Fitting an antibody to a bacterial DUF433 protein

An aspartate in a loop of the target, a bacterial DUF433 domain-containing protein, stood out at this site: in the starting model, the light chain of an antibody Fv surrounded it with hydrogen bonds. All structures and binding effects described here were computed, not measured.

Target sequence: MSDQQLLERITVDPKVMAGKPVIRGTRLTVEYILNLLAHGATVEYIIAEYDQLTREDVQACILFGCR

Starting antibody: VH: QVQLQESGPGLVQPSQSLSITCTVSGFSLSEYTVHWVRQSPGKGLEWLGVILAIGYPEYNAAFISRLSISKDNSKSQVFFKMNSLQTNDTAIYFCVRADRKIRSFDYWGQGTLVTVSA VL: DVLMTQTPLSLPVSLGDQASISCRSSQTMSVRNGNIYLEWYLQKPGQSPKLLIYKVSNRASGVPDRFSGSGSGTDFTLKISRVEAADLGVYYCFQNMQMPVTFGGGTKLEIK

Backbone model:
Amino acid sequence: MSDQQLLERITVDPKVMAGKPVIRGTRLTVEYILNLLAHGATVEYIIAEYDQLTREDVQACILFGCR
Amino acid sequence: QVQLQESGPGLVQPSQSLSITCTVSGFSLSEYTVHWVRQSPGKGLEWLGVILAIGYPEYNAAFISRLSISKDNSKSQVFFKMNSLQTNDTAIYFCVRADRKIRSFDYWGQGTLVTVSA
Amino acid sequence: DVLMTQTPLSLPVSLGDQASISCRSSQTMSVRNGNIYLEWYLQKPGQSPKLLIYKVSNRASGVPDRFSGSGSGTDFTLKISRVEAADLGVYYCFQNMQMPVTFGGGTKLEIK
Repeated sequence: MSDQQLLERITVDPKVMAGKPVIRGTRLTVEYILNLLAHGATVEYIIAEYDQLTREDVQACILFGCR
Repeated sequence: QVQLQESGPGLVQPSQSLSITCTVSGFSLSEYTVHWVRQSPGKGLEWLGVILAIGYPEYNAAFISRLSISKDNSKSQVFFKMNSLQTNDTAIYFCVRADRKIRSFDYWGQGTLVTVSA
Repeated sequence: DVLMTQTPLSLPVSLGDQASISCRSSQTMSVRNGNIYLEWYLQKPGQSPKLLIYKVSNRASGVPDRFSGSGSGTDFTLKISRVEAADLGVYYCFQNMQMPVTFGGGTKLEIK
């Protein structure tokens, strides 16, 4: 596990969500995931609600937001 | 005996706001997501938005500028407010529960007809 | 947005006939975990929609086995093997894969 490996899960493409950072292969923005966490969502809740996501995807969002 | 019931004004004038209350029973709003869907002759079924079990709302981008969804878990009520109504907003408005496991819309309210007319 | 196109718009049948309804999505319905949240609902006159099929092919509780769903990619089908009077109404397909949730335009199953 490295920060680089986690950050590779985040992509920026002008054609997807107006270029906002998203989790690779989805239209779920980093901003959206961080807002869920800030409003009391657990990682377990998020991956249950969005079953295409993994714990590492949520971790990648957190790391991206820290940088 | 899961139930959802919408209560709204019936008639709204153009440019006014619409408020609908969804009263639920047989389940906890702290555990289930509630969605809003409308049905009109011109556009069929349209998803408007959702309020998550944690209390965070998400909206269809087409409505985000004029739609607000909130809830009060202790009263078992979900609140829907849409501003700046026009005649093409005439529709039956439903509140709908999503199943936690399969995510399907398993229980629908009866719907409340909202007519926007001058 | 994922556009859902249903055909036919109207499907006249005789009781006891087989009925087949098609739903096509504007984007491939694939997810990283293999689940396809493609659903079918029946709305009878004066009633709210009721779930029939979830995840392409799974019957909801209480739905008779004469209802079956299939499909993959962009093409999905609902079949009713022996239409009964209780089956008449409007059938909708529905995707819950990505926001916004979108519905097909409906197929009215009616008596010839």

Residues are numbered sequentially along each chain, not by an antibody convention. The aspartate was target D51, and its partners were light N33, N35 and Y37. Nearby, light R32 formed a salt bridge with target D57, and light Q98 rested on target R27. Heavy I54 lay against target A41 and Y45, and heavy Y56 against target N35, L36 and H39. Each mutant was made from, and compared with, the best design so far, called the template.

Heavy E58H, in CDR-H2, was predicted to boost binding. The glutamate had only grazed Y32 on a target helix, whereas histidine settled against it, plausibly because its flat ring suited an aromatic neighbor. This mutant became the template.

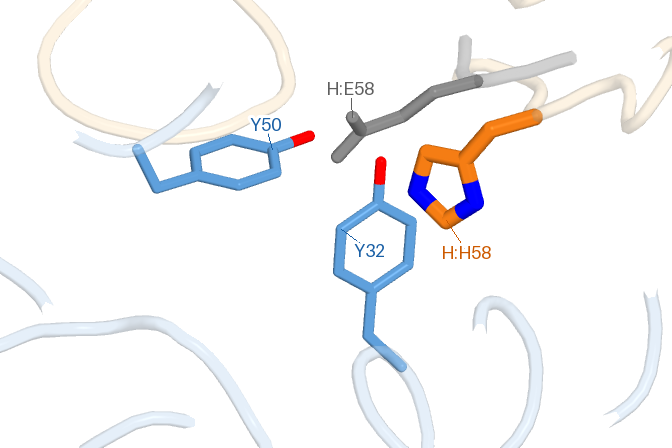
Heavy E58H near target Y32 and Y50, with the old side chain gray, the new one orange and target residues blue. The close-ups each come from a single predicted structure, whose polar contacts are dashed; the discussion ignores those that don't recur across predictions.

Heavy H58D with light M99I, in CDR-L3, left predicted binding about the same. Aspartate still lay against target Y32, so that contact did not require a ring. The isoleucine lost methionine's contact with Y32 and only brushed target R27. Elsewhere, heavy R103 gained a salt bridge to target D51, while light Q27 lost a hydrogen bond to target R27. Gains and losses may have cancelled, and the template stayed.

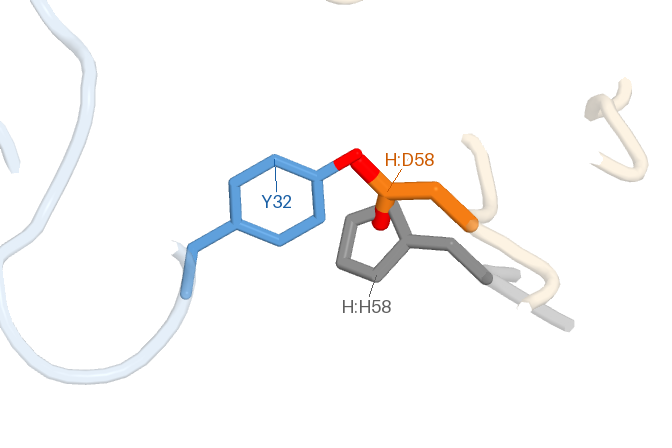
Heavy H58D beside target Y32.

Combining heavy Y56W, light N33D and light M97F made no appreciable difference to predicted binding. The larger tryptophan kept tyrosine's contacts and also reached target Y32. In CDR-L3, phenylalanine lay against target R27, where methionine had merely skimmed target Q52, and light Q98 reached target M17. In CDR-L1, however, the new aspartate put a negative charge beside target D51, which lost its hydrogen bonds from light positions 33 and 35. Repulsion may have offset the added packing. None of these substitutions was kept.

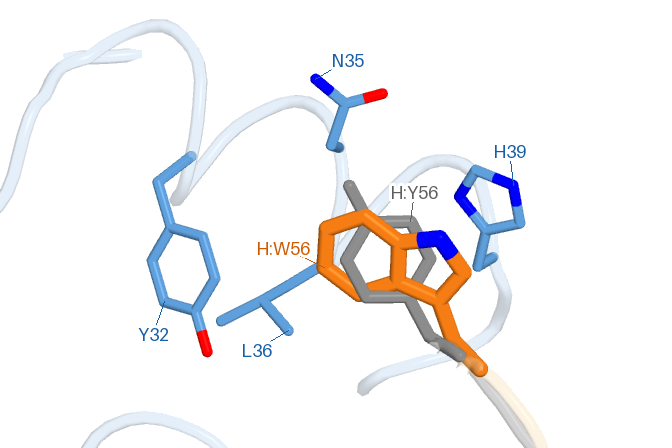
Heavy Y56W with target Y32, N35, L36 and H39.

Light Q98D, in CDR-L3, was neither a better nor a poorer predicted binder. Glutamine had lain along target R27 and hydrogen-bonded to it, while the shorter aspartate hardly reached it. Opposite charges did not produce a salt bridge here, and the template was retained.

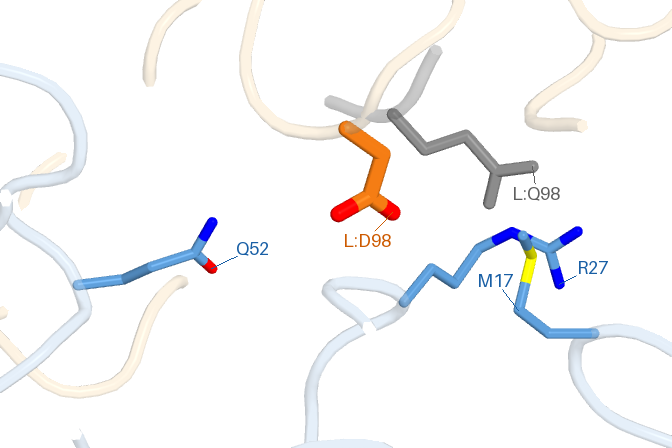
Light Q98D with target M17, R27 and Q52.

Heavy Y56N was predicted to destabilize the complex severely. This CDR-H2 tyrosine had covered the helical patch of target N35, L36 and H39. The mutant could not be placed reliably on the target, so its contacts were unknown, but a small polar amide probably could not replace the ring's broad surface. That reading also fitted the earlier tolerance of tryptophan. Tyrosine stayed.

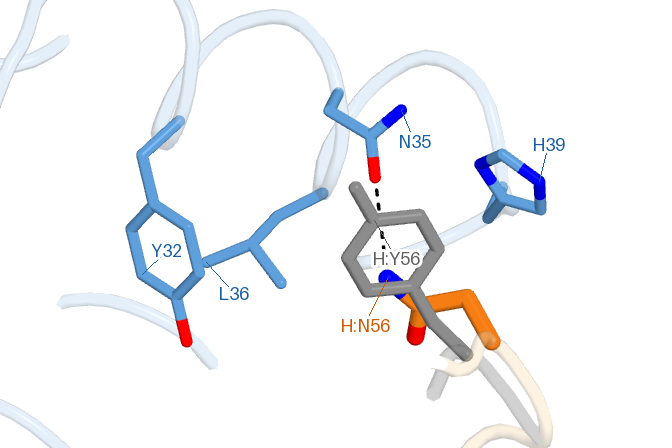
Heavy Y56N with target Y32, N35, L36 and H39.

The mutant carrying heavy L52V, heavy A53L and light Y37R was a far poorer predicted binder and was discarded. In the template's CDR-H2, L52 lightly touched target Y32, L36 and Y45, and A53 grazed Y45. Light Y37, in CDR-L1, both lay against target D51 and hydrogen-bonded to it. Arginine might seem a natural partner for that aspartate, but no dependable binding pose emerged, and the blame could not be divided among the substitutions.

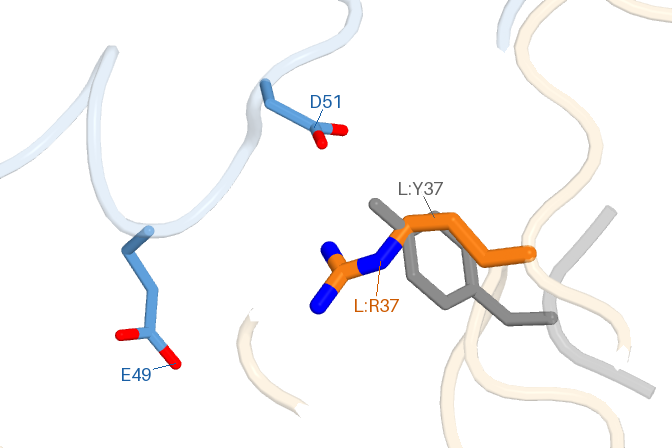
Light Y37R near target E49 and D51.

Together, heavy L52G, heavy R103I and light R32K were predicted to diminish binding sharply. Glycine removed the leucine side chain, and isoleucine replaced a CDR-H3 arginine at the fringe of target E49 and Y50. In CDR-L1, lysine kept the charge of the arginine that had paired with target D57, close to the like-charged target R9, but lacked its broad hydrogen-bonding tip. The pose was uncertain, any of these changes could have been responsible, and the template stood.

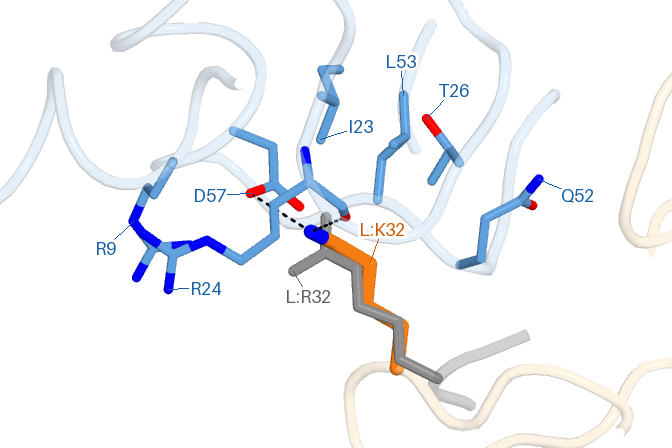
Light R32K among target R9, I23, R24, T26, Q52, L53 and D57.

Heavy R103E alone gave a much poorer predicted binder, which was also set aside. The arginine's contacts with target E49 and Y50 had been marginal, so their loss seemed an insufficient explanation. Although the mutant had no trustworthy pose, a likely cause was the negative charge introduced near the acidic target E49 and D51.

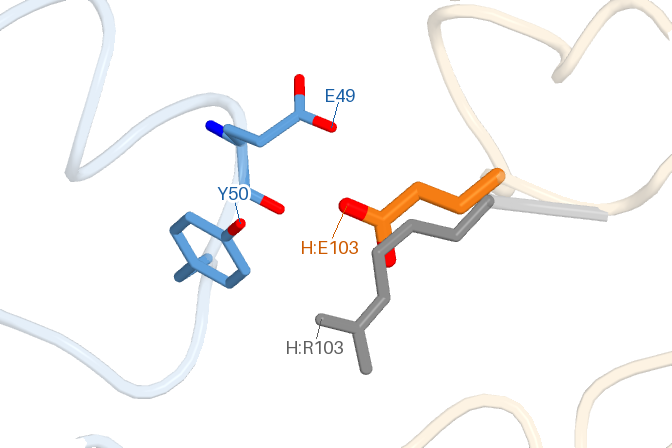
Heavy R103E laid onto the earlier design's pose, with target E49 and Y50.

Light V31T, in CDR-L1, had essentially no effect on predicted binding. Valine and threonine are similar in shape, and each only brushed target Q52. The hydrogen bond from light Q27 to target R27 disappeared without evident cost. The template did not change.

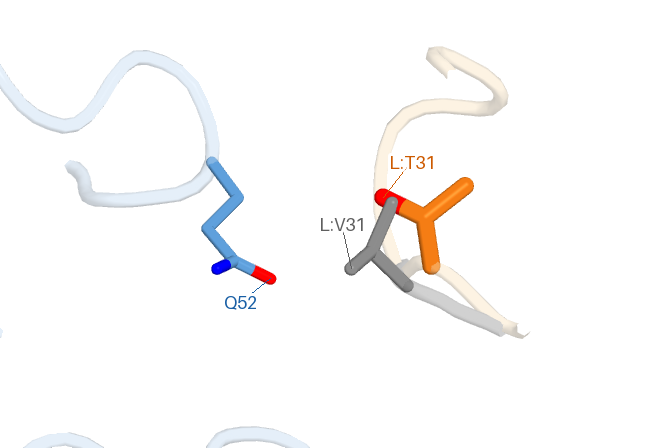
Light V31T beside target Q52.

With light Q27N, also in CDR-L1, the predicted stability of the complex held level. The shorter amide lost the hydrogen bond to target R27 and found no lasting replacement, and light M99 slipped off target Y32. Both contacts therefore looked dispensable, though the substitution was not adopted.

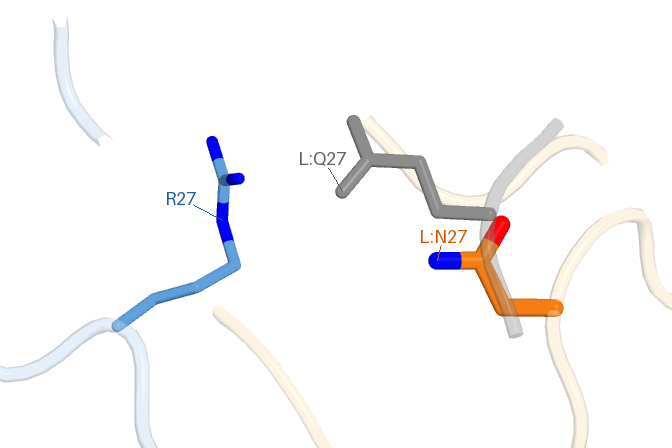
Light Q27N near target R27.

Heavy L52I paired with light R32K was predicted to destabilize the complex greatly. Both substitutions looked conservative, but isoleucine branches nearer the backbone than the leucine that had skirted target Y32, L36 and Y45, and lysine offers fewer hydrogen bond donors than the arginine that had met target D57. With no credible pose, their effects could not be separated, and both were dropped.

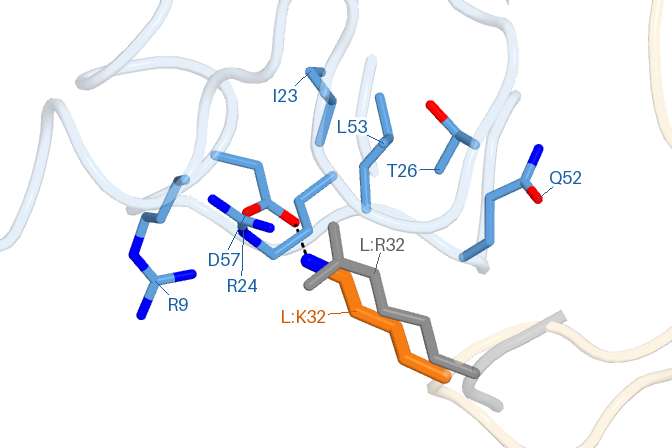
Light R32K with target R9, I23, R24, T26, Q52, L53 and D57.

Heavy L52D on its own was predicted to diminish binding drastically and was rejected. The mutant's placement was again unreliable. Aspartate would have brought a charge to the largely nonpolar surface of target Y32, L36 and Y45. Since the mutants with valine, glycine or isoleucine here had also fared badly, albeit with other substitutions, leucine's particular shape may have mattered too, perhaps by supporting CDR-H2.

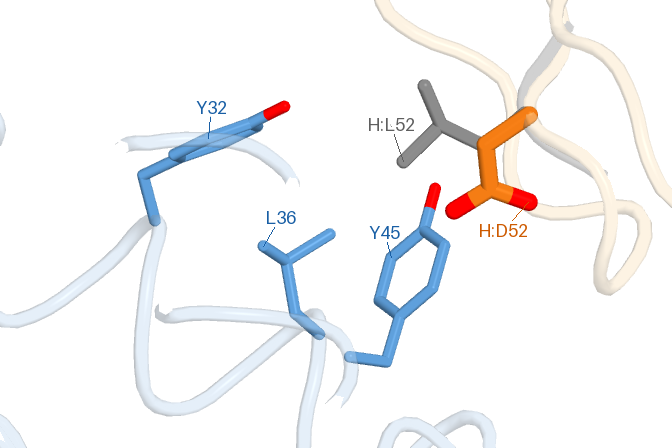
Heavy L52D laid onto the earlier design's pose, with target Y32, L36 and Y45.

Light Q27S, R32L and Y37T, all in CDR-L1, together produced a far poorer predicted binder. They replaced the side chains that had bonded to target R27, D57 and D51, respectively, and left the pose in doubt. Because the bond from light Q27 had already seemed expendable, losing the salt bridge or the tyrosine was the likelier cause. The template was kept.

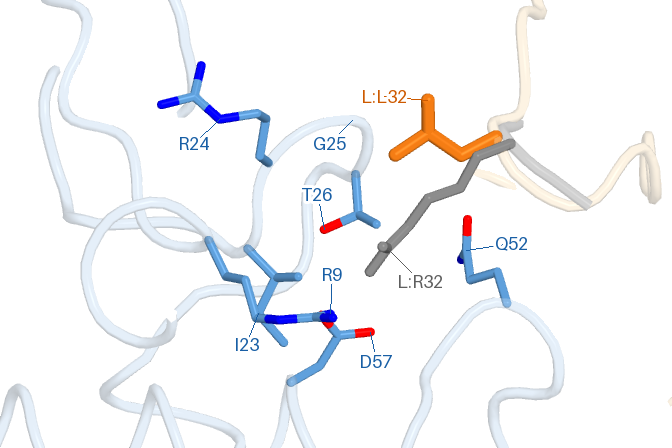
Light R32L laid onto the earlier design's pose, with target R9, I23, R24, G25, T26, Q52 and D57.

Heavy R103G with light M97F was predicted to stabilize the complex. Glycine gave up the arginine's faint contacts without adding a negative charge, and phenylalanine again lay against target R27, whose flat guanidinium group suits an aromatic ring. Light Q98 reached target M17, and light R32 made a backbone-to-backbone hydrogen bond with target G25. Target D51 lost its hydrogen bonds from light N33 and N35 but gained a salt bridge from light K55 in CDR-L2. Neither substitution was tested alone, so the credit belonged to the pair, and both entered the template.

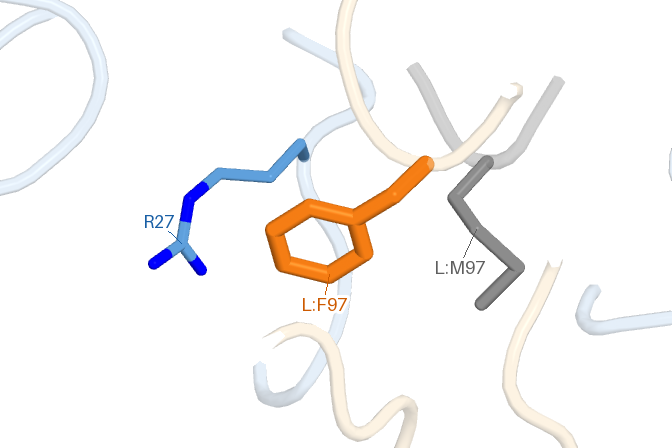
Light M97F beside target R27.

Adding heavy E31S in CDR-H1, with heavy D99I and K101G in CDR-H3, yielded a better predicted binder. None of the original side chains had held a persistent contact with the target, nor did the new serine or isoleucine. Glycine, however, formed a backbone-to-backbone hydrogen bond with target A48. Its flexibility may have let the loop approach, and removing acidic residues may have suited this acidic part of the target. All three substitutions were carried forward, their separate contributions unknown.

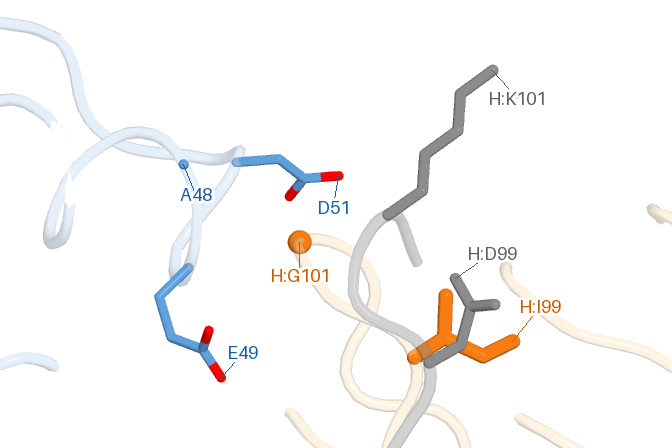
Heavy K101G and D99I near target A48, E49 and D51, with the old binder laid onto the new pose.

Heavy T33S, in CDR-H1, was predicted to boost binding and was kept. Threonine had grazed target Y45 and E49, while serine made no sustained contact. These contacts did not explain the gain.

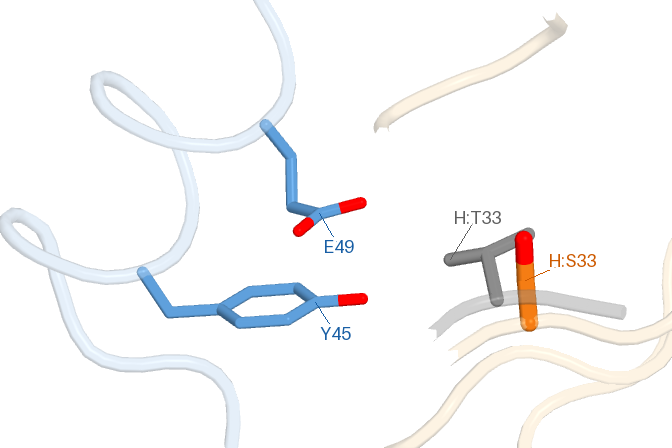
Heavy T33S near target Y45 and E49.

That mutant was the best design overall, a far better predicted binder than the start, with a confidently modelled interface. It carried heavy E31S, T33S, E58H, D99I, K101G and R103G, and light M97F.

Final antibody: VH: QVQLQESGPGLVQPSQSLSITCTVSGFSLSSYSVHWVRQSPGKGLEWLGVILAIGYPHYNAAFISRLSISKDNSKSQVFFKMNSLQTNDTAIYFCVRAIRGIGSFDYWGQGTLVTVSA VL: DVLMTQTPLSLPVSLGDQASISCRSSQTMSVRNGNIYLEWYLQKPGQSPKLLIYKVSNRASGVPDRFSGSGSGTDFTLKISRVEAADLGVYYCFQNFQMPVTFGGGTKLEIK

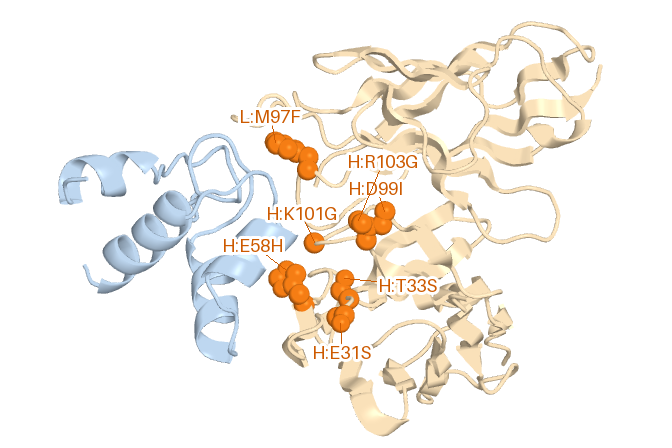
The whole final complex, with the target pale blue, the binder pale orange and side chains that differ from the start as orange spheres.

On the target's helical face, the predictions favored a large aromatic residue at heavy 56 over target N35, L36 and H39, with leucine retained at heavy 52. Heavy I54 covered target A41 and Y45, and histidine at heavy 58 suited target Y32. Around target E49, they favored a small serine at heavy 33 and a CDR-H3 with glycines at 101 and 103. In the final model, the backbone of heavy G101 hydrogen-bonded to E49, and heavy R100 lay against it.

Across the target's loops, the favored design had light Y37 and K55 offering a hydroxyl and a positive charge to target D51, and light F97 and Q98 flanking target R27. Light R32 bridged to target D57 and bonded to the backbone of target R24, G25 and Q52. Light 27, 31 and 98 tolerated the modest changes tried. The predictions argued against acidic residues at heavy 52 or 103 and a small polar residue at heavy 56. They also suggested leaving light R32 and Y37 alone, though those were only ever replaced alongside other substitutions.